Biochemist: The target is exodeoxyribonuclease III from Alphaproteobacteria, possibly one domain of it: MKVLSWNVNSIRVRKDQLLSVIKKENPDIICLQETKTINDLFPKETLEKKGYFIYVNGVQSYNGVAIISKFEANQISSHKFCNQNDARHIQANFKNFSIHSVYVPAGGDIPDIINNEKFDHKLKFLDEMAKFFKFNKNKINILCGDLNVSPNEDDVWSHKQLQNVVSHTKVEREKLSKIMDKGNFIDTTRMFLSPPDNVFTWWSYRSNNFKKNNRGRRLDHIWVTDHQRVKSINAKIMIETRSLPQPSDHVPISYEFKLG

The starting design is a 78-residue minibinder: MLEEFKEELLRIMGPYLSEEEIKAVREVKTLKELEELMVVIMREAGKDGNQEYRPYRNFYMYKLYYRVREAIREEEAR

The two are predicted to dock like this:
Amino acid sequence: MKVLSWNVNSIRVRKDQLLSVIKKENPDIICLQETKTINDLFPKETLEKKGYFIYVNGVQSYNGVAIISKFEANQISSHKFCNQNDARHIQANFKNFSIHSVYVPAGGDIPDIINNEKFDHKLKFLDEMAKFFKFNKNKINILCGDLNVSPNEDDVWSHKQLQNVVSHTKVEREKLSKIMDKGNFIDTTRMFLSPPDNVFTWWSYRSNNFKKNNRGRRLDHIWVTDHQRVKSINAKIMIETRSLPQPSDHVPISYEFKLG
Amino acid sequence: MLEEFKEELLRIMGPYLSEEEIKAVREVKTLKELEELMVVIMREAGKDGNQEYRPYRNFYMYKLYYRVREAIREEEAR
């Protein structure tokens, strides 16, 4: 089974790029973030003709998450993190496992909860994730998304320059680690890619030459419950999508596994 | 601290390490030596043909490696 995660930065803008990625990668399940459209305007028709079931939680113009699956889900739900109906989570339950598409708040520009309500929101969102994803030995969860945190030094182009910048601060990294530990998750990228492998998933549009200077960050993650029935096969980062005309600032990532 | 890291490494990864790797871990005398040995082990794991446990070994090895690097920084900051 292959699961793909992608912050598309508008699905209507990236629809053709998504179809190209699907043709190349042939994923079974796709988790999208920043779809930026209401449910009725999500471009379903072409994907449905390819045999996909499409589950959406969207609002107009910002945020939005989706799950696109070759398999029909038994149950679909969305959690209102921080008691906000802002389209940041959707869950699909299948017979043997659950899939989550999550879009964690970016947190603004200032890592200071007093002077930046967006950063305060991000930290509270991460705290609630630790409770929501608490480990249950009878469940296998696959958590996909733009988690907007680079947890380790090798997840950013410069730890020294970024350690006090939103997405790589100590408090954010600690809260992300707590979610992983309390949920008994494994980071699928770090199963297959170690230092010095390039693991970046995001480059600012303001970067003039992202290939030359590689000033990226790892913001996108696929985590899987540490469970004896899960056999991990591969993980990939599709960096070439960042070079497309009108690209997303994020690239797709994938994880391949078998259930025993 | 060093001996605790070595014990954790052998407890988690020992079944997947060669006899030479296990001996090398036991002979380490400093946190910096452990860090360097773990880099070597991770690179050789990339060449290992046994794929069944390789992904989980790499993940847990990387988690412990990060904790060793943080411990080195704490020592150097004193």

Where do they meet?

Structural biologist: Every structure and binding effect here is computed, not measured. The binder's helix 4 lies across a hydrophobic patch formed by the target's M180, I186, M191 and F192. Around it, the target presents the acidic residues E153, D154, D181 and D226, and a loop containing P195 and P196.

Biochemist: What happens with N to D at position 58, in the binder's helix 4?

Structural biologist: Predicted binding is reduced. N58 rests against the target's M191 and hydrogen-bonds to its backbone, while the candidate has no reliable placement. Aspartate's side chain cannot donate that bond and adds a charge, either of which may be responsible. N58 stays.

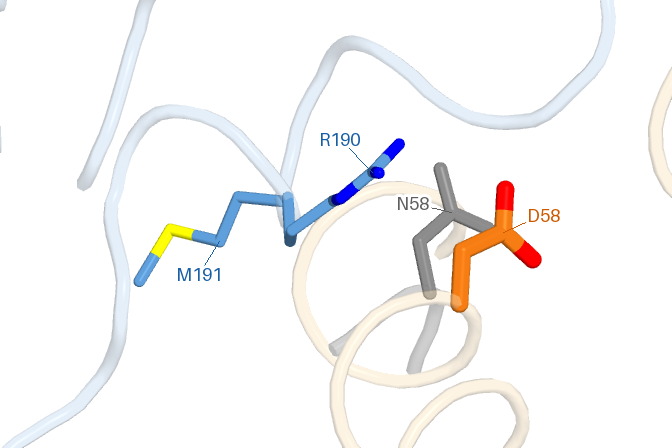
N to D at position 58, with the old side chain gray, the new one orange and the target's R190 and M191 blue. These views use one predicted model apiece and draw its polar contacts as dashes; the text goes by what most predictions agree on, which may be fewer bonds.

Biochemist: And Y to R at position 56, on the same helix?

Structural biologist: That mutation is expected to enhance affinity. Y56 touches the target's I186 and M191 and hydrogen-bonds to the V230 backbone. Arginine keeps the I186 contact and forms a salt bridge with D226, so charge pairing probably helps. The binder's Y65 also meets the target's P195. R56 enters the parent sequence.

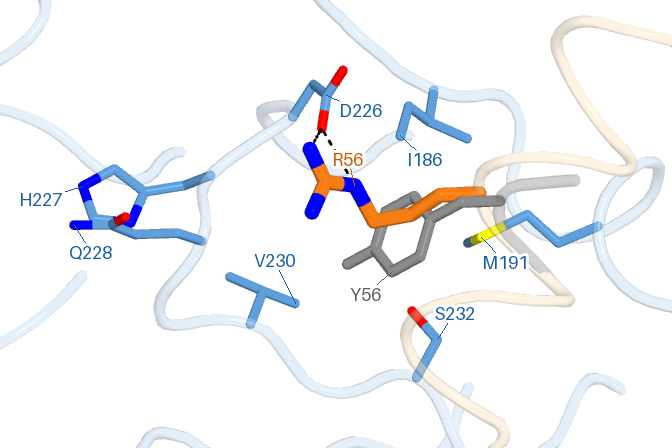
Y to R at position 56, with target residues including I186, M191, D226 and V230.

Biochemist: What about R to K at position 69, further along helix 4?

Structural biologist: Predicted binding is essentially unchanged. Both side chains form salt bridges with the target's E153 and D154, suggesting that either positive group serves here. The binder's R56 loses touch with the target's I186, and the parent sequence keeps R69.

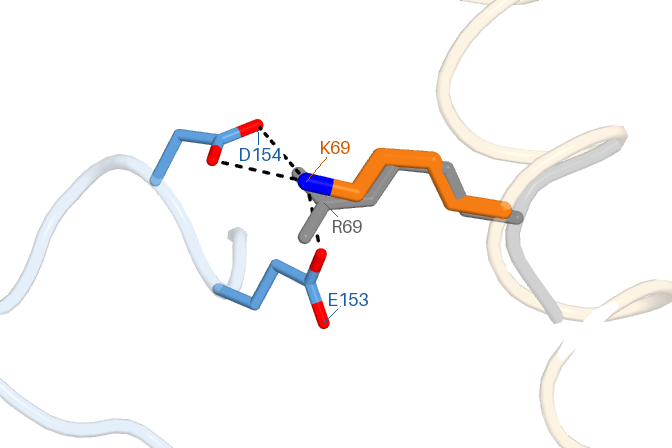
R to K at position 69, beside the target's E153 and D154.

Biochemist: In helix 3, what does V to Y at position 39 do?

Structural biologist: Computed binding goes up. Valine only grazes the target's P195, whereas tyrosine lies against both P195 and P196. Aromatic rings stack well on proline, which may explain the gain even though the binder's Y65 leaves P195. Y39 is carried forward.

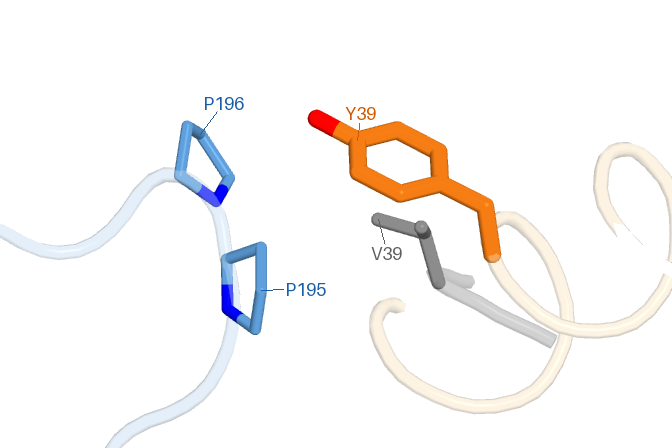
V to Y at position 39, with the target's P195 and P196.

Biochemist: How does E to D at position 52 fare?

Structural biologist: The modelled interface is about as good as before. Neither acid at this helix 4 position makes a lasting contact with the target, so shortening it has little to disturb. E52 remains.

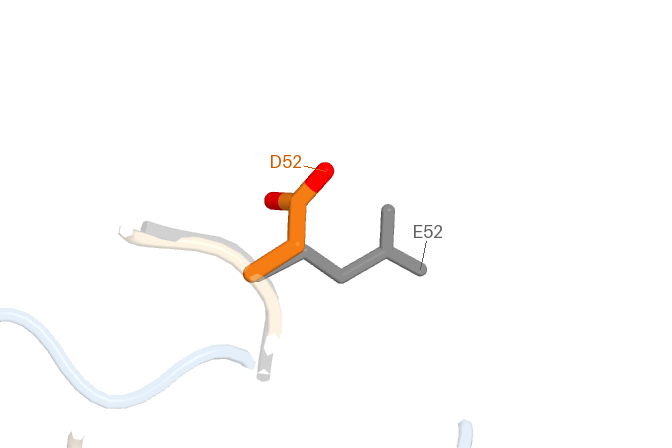
E to D at position 52, with no target residue close enough to draw.

Biochemist: Suppose a candidate combines R to E at position 43, P to A at position 55, Y to R at position 62 and R to K at position 69.

Structural biologist: Computed binding drops sharply, and the candidate cannot be placed with confidence. In the parent sequence, R43 on helix 3 brushes the target's P195, P55 sits against M191, F192 and S232, and R69 pairs with E153 and D154. The binder's Y62 nestles among N152, R190 and P195, hydrogen-bonding to the first two. Arginine there might be repelled by the target's R190, but no single mutation can be blamed. None is kept.

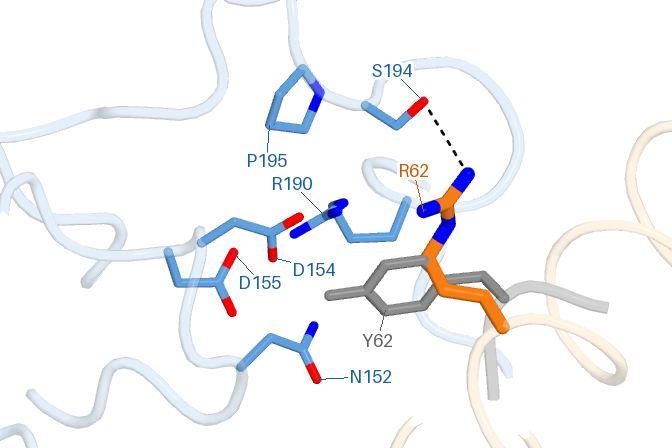
Y to R at position 62, with target residues including N152, R190 and P195.

Biochemist: What follows from F to S at position 59?

Structural biologist: Predicted binding is greatly reduced. From helix 4, F59 reaches the target's M180, I186, D187, R190 and M191; with serine, no dependable binding arrangement emerges. A small polar side chain presumably leaves this largely hydrophobic surface uncovered. F59 is retained.

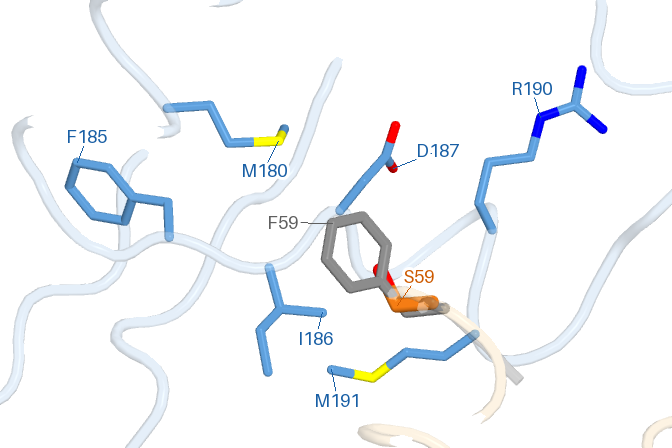
F to S at position 59, amid the target's M180, F185, I186, D187, R190 and M191.

Biochemist: And Y to E at position 66, also in helix 4?

Structural biologist: The modelled interface improves. Both residues touch the target's N152, but glutamate trades tyrosine's hydrogen bond with R173 for one with the E153 backbone. It also sits near the like charge of D154, and the binder's Y62 loses its hydrogen bond to N152, so the contacts do not clearly explain the gain. E66 joins the parent sequence.

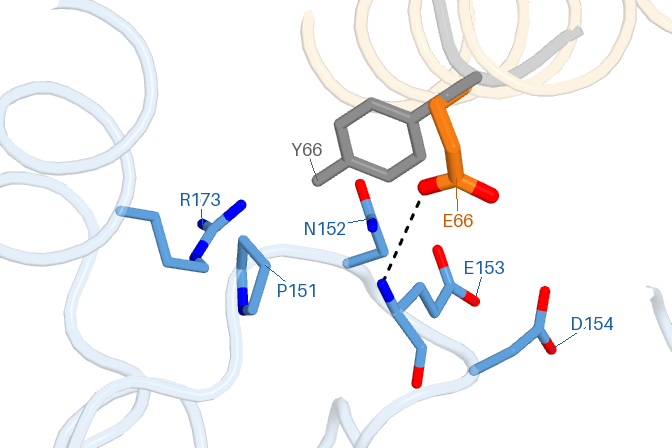
Y to E at position 66, near the target's P151, N152, E153, D154 and R173.

Biochemist: In this parent sequence, what does E to D at position 52 do?

Structural biologist: Computed binding stays about level. Glutamate just skims the target's K231, and aspartate finds no steady partner, so little is at stake. E52 stays.

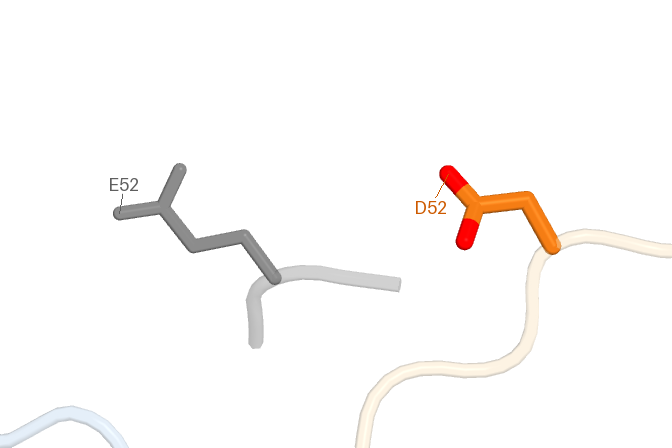
E to D at position 52, with the old binder laid onto the new pose and no target residue near enough to show.

Biochemist: How about R to F at position 56?

Structural biologist: It is expected to reduce affinity substantially. Arginine's salt bridge with the target's D226 and its contact with I186 disappear, and phenylalanine makes no stable contact in return. The binder's P55 also stops touching S232, and N58 no longer rests against M191. Since arginine outperforms both aromatic residues, positive charge seems to suit this spot. R56 is kept.

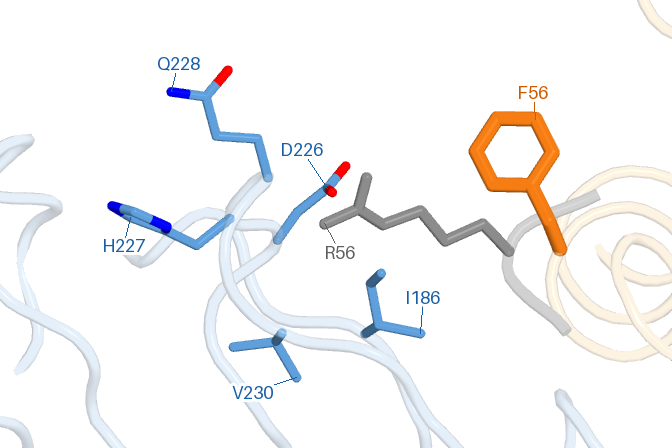
R to F at position 56, with the target's I186, D226, H227, Q228 and V230.

Biochemist: Take P to Y at position 55, F to A at position 59, Y to K at position 62 and K to H at position 63 together.

Structural biologist: The modelled interface deteriorates severely, leaving no trustworthy pose. The mutations alter P55 beside the target's M191 and F192, remove the F59 and Y62 rings from around its R190, and replace the lysine that pairs with D181 by a mostly neutral histidine. Lost packing and lost charge could both contribute, but their shares cannot be separated. The parent sequence stands.

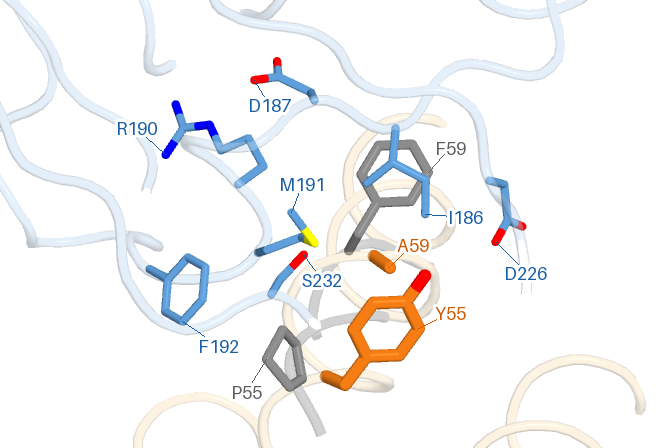
P to Y at position 55 and F to A at position 59, laid onto the earlier design's pose, with target residues including I186, M191 and F192.

Biochemist: What does F to I at position 59 give?

Structural biologist: A large fall in computed binding. Isoleucine still touches the target's I186, R190 and M191 but misses M180 and D187. Elsewhere, the binder loses the Y60 hydrogen bond to D226, the K63 salt bridge to D181 and the E66 packing against N152, while E66 approaches the like-charged E153. A new bond from Y62 to the target's D154 apparently cannot compensate. Hydrophobicity alone seems insufficient, and F59 stays.

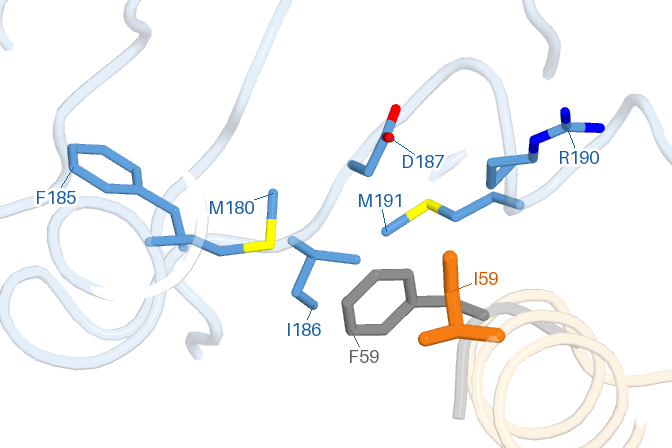
F to I at position 59, with target residues including M180, I186, D187 and M191.

Biochemist: And F to Y at position 59?

Structural biologist: Predicted binding is reduced. Tyrosine touches the same target residues as phenylalanine, so the contacts offer no explanation. One possibility is the cost of partly burying its hydroxyl. The parent sequence keeps phenylalanine.

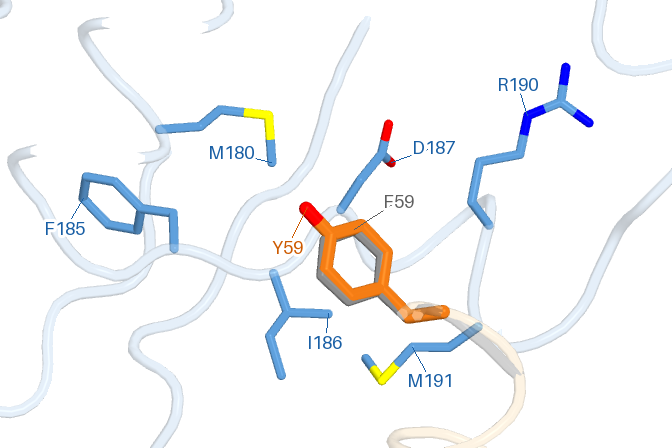
F to Y at position 59, among the target's M180, F185, I186, D187, R190 and M191.

Biochemist: Back in helix 3, what about Y to F at position 39?

Structural biologist: Expected affinity is much the same. Either ring lies against the target's P195, suggesting that the hydroxyl is dispensable. The binder's R43 loses contact with the target's P196, and Y39 is retained.

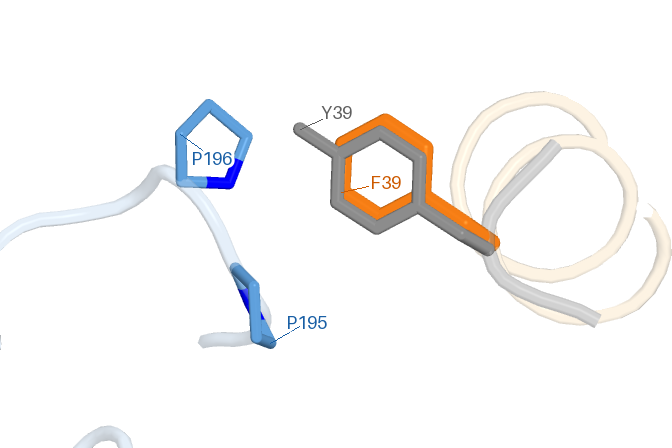
Y to F at position 39, beside the target's P195 and P196.

Biochemist: Consider Y to V at position 39, Q to V at position 51, E to D at position 52 and P to A at position 55 in one candidate.

Structural biologist: Predicted binding is improved. Unlike Q51, V51 reaches from helix 4 to the target's hydrophobic F192 and I233. D52 settles against K231 and hydrogen-bonds to the S232 backbone. A55 keeps the M191 and F192 contacts but gives up S232, and V39 still touches P195. The binder's R43 gains hydrogen bonds to the target's S194 and P195, while N58 lets go of M191.

Broader hydrophobic coverage and the new bonds plausibly help, but the credit belongs to the combination; D52 alone makes no appreciable difference. All four mutations are carried forward.

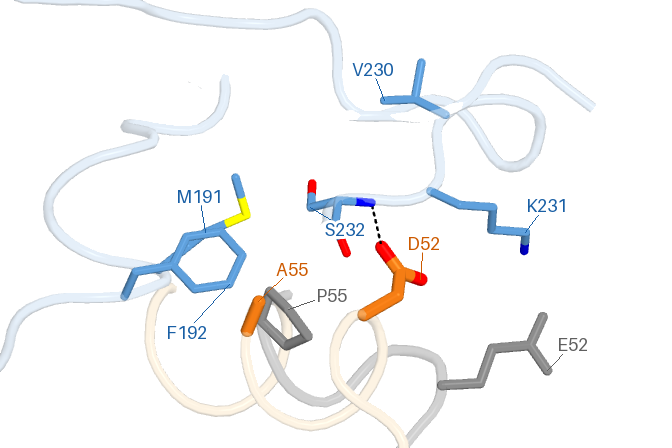
P to A at position 55 and E to D at position 52, with the target's M191, F192, V230, K231 and S232.

Biochemist: What happens with Y to K at position 53?

Structural biologist: Computed binding holds roughly steady. Although the position is on helix 4, neither side chain engages the target consistently, which may be why the swap is tolerated. Y53 remains.

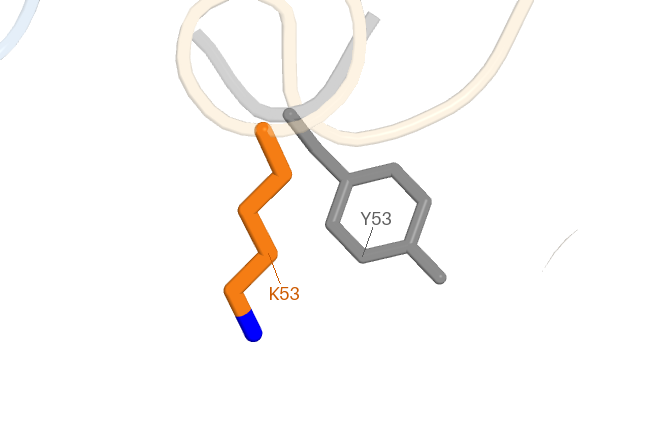
Y to K at position 53, with no target residue close enough to appear.

Biochemist: And M to V at position 13, in helix 1?

Structural biologist: This mutation is expected to enhance affinity, although neither residue makes steady contact with the target. Elsewhere, the binder's M42 gains contact with the target's P195, R43 stops packing against that proline, and F59 loses M191. A shift in how the helices sit is conceivable, but the contacts do not establish a cause. V13 is adopted.

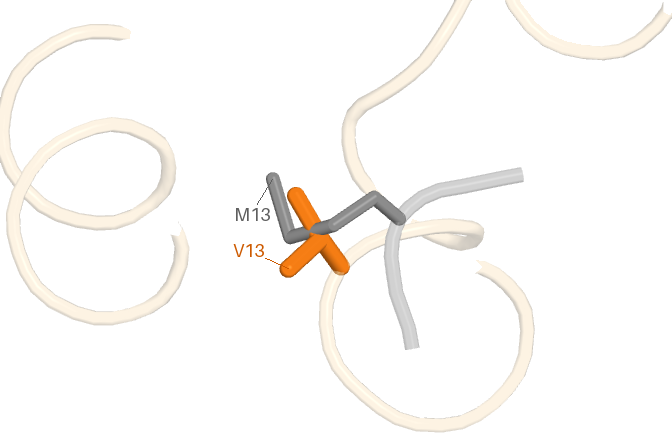
M to V at position 13, with no target residue near enough to draw.

Biochemist: Which design is best overall?

Structural biologist: The one carrying V13, V51, D52, A55, R56 and E66, with position 39 back at its original valine. Its predicted binding is greatly improved over the start, and its interface is modelled with confidence.

Its sequence is: MLEEFKEELLRIVGPYLSEEEIKAVREVKTLKELEELMVVIMREAGKDGNVDYRARRNFYMYKLYERVREAIREEEAR

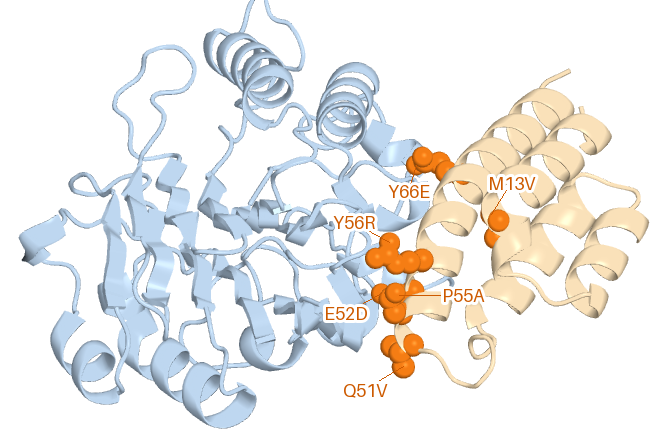
The whole final complex, with the target pale blue, the binder pale orange and side chains that differ from the start as orange spheres.

Biochemist: So what does this target want from a binder?

Structural biologist: The predictions favor phenylalanine at binder position 59, against the target's M180 and I186, with charge pairing around it: R56 with the target's D226, and arginine or lysine at 69 with E153 and D154. The binder's Y60, Y62, K63 and R73 engage D226, R190, D181 and E153 respectively, though none is tested alone.

They also favor V51, D52 and A55 as part of a combination, near the target's F192 and its strand from K231 to I233. At binder position 39, either tyrosine or phenylalanine suits the target's proline loop, and valine serves in that combination, where R43 hydrogen-bonds to the loop. E66 and V13 are favored for less certain reasons.

The predictions argue against serine, isoleucine or even tyrosine at 59, phenylalanine at 56 and aspartate at 58, and against the combined mutations that put a positive residue at 62.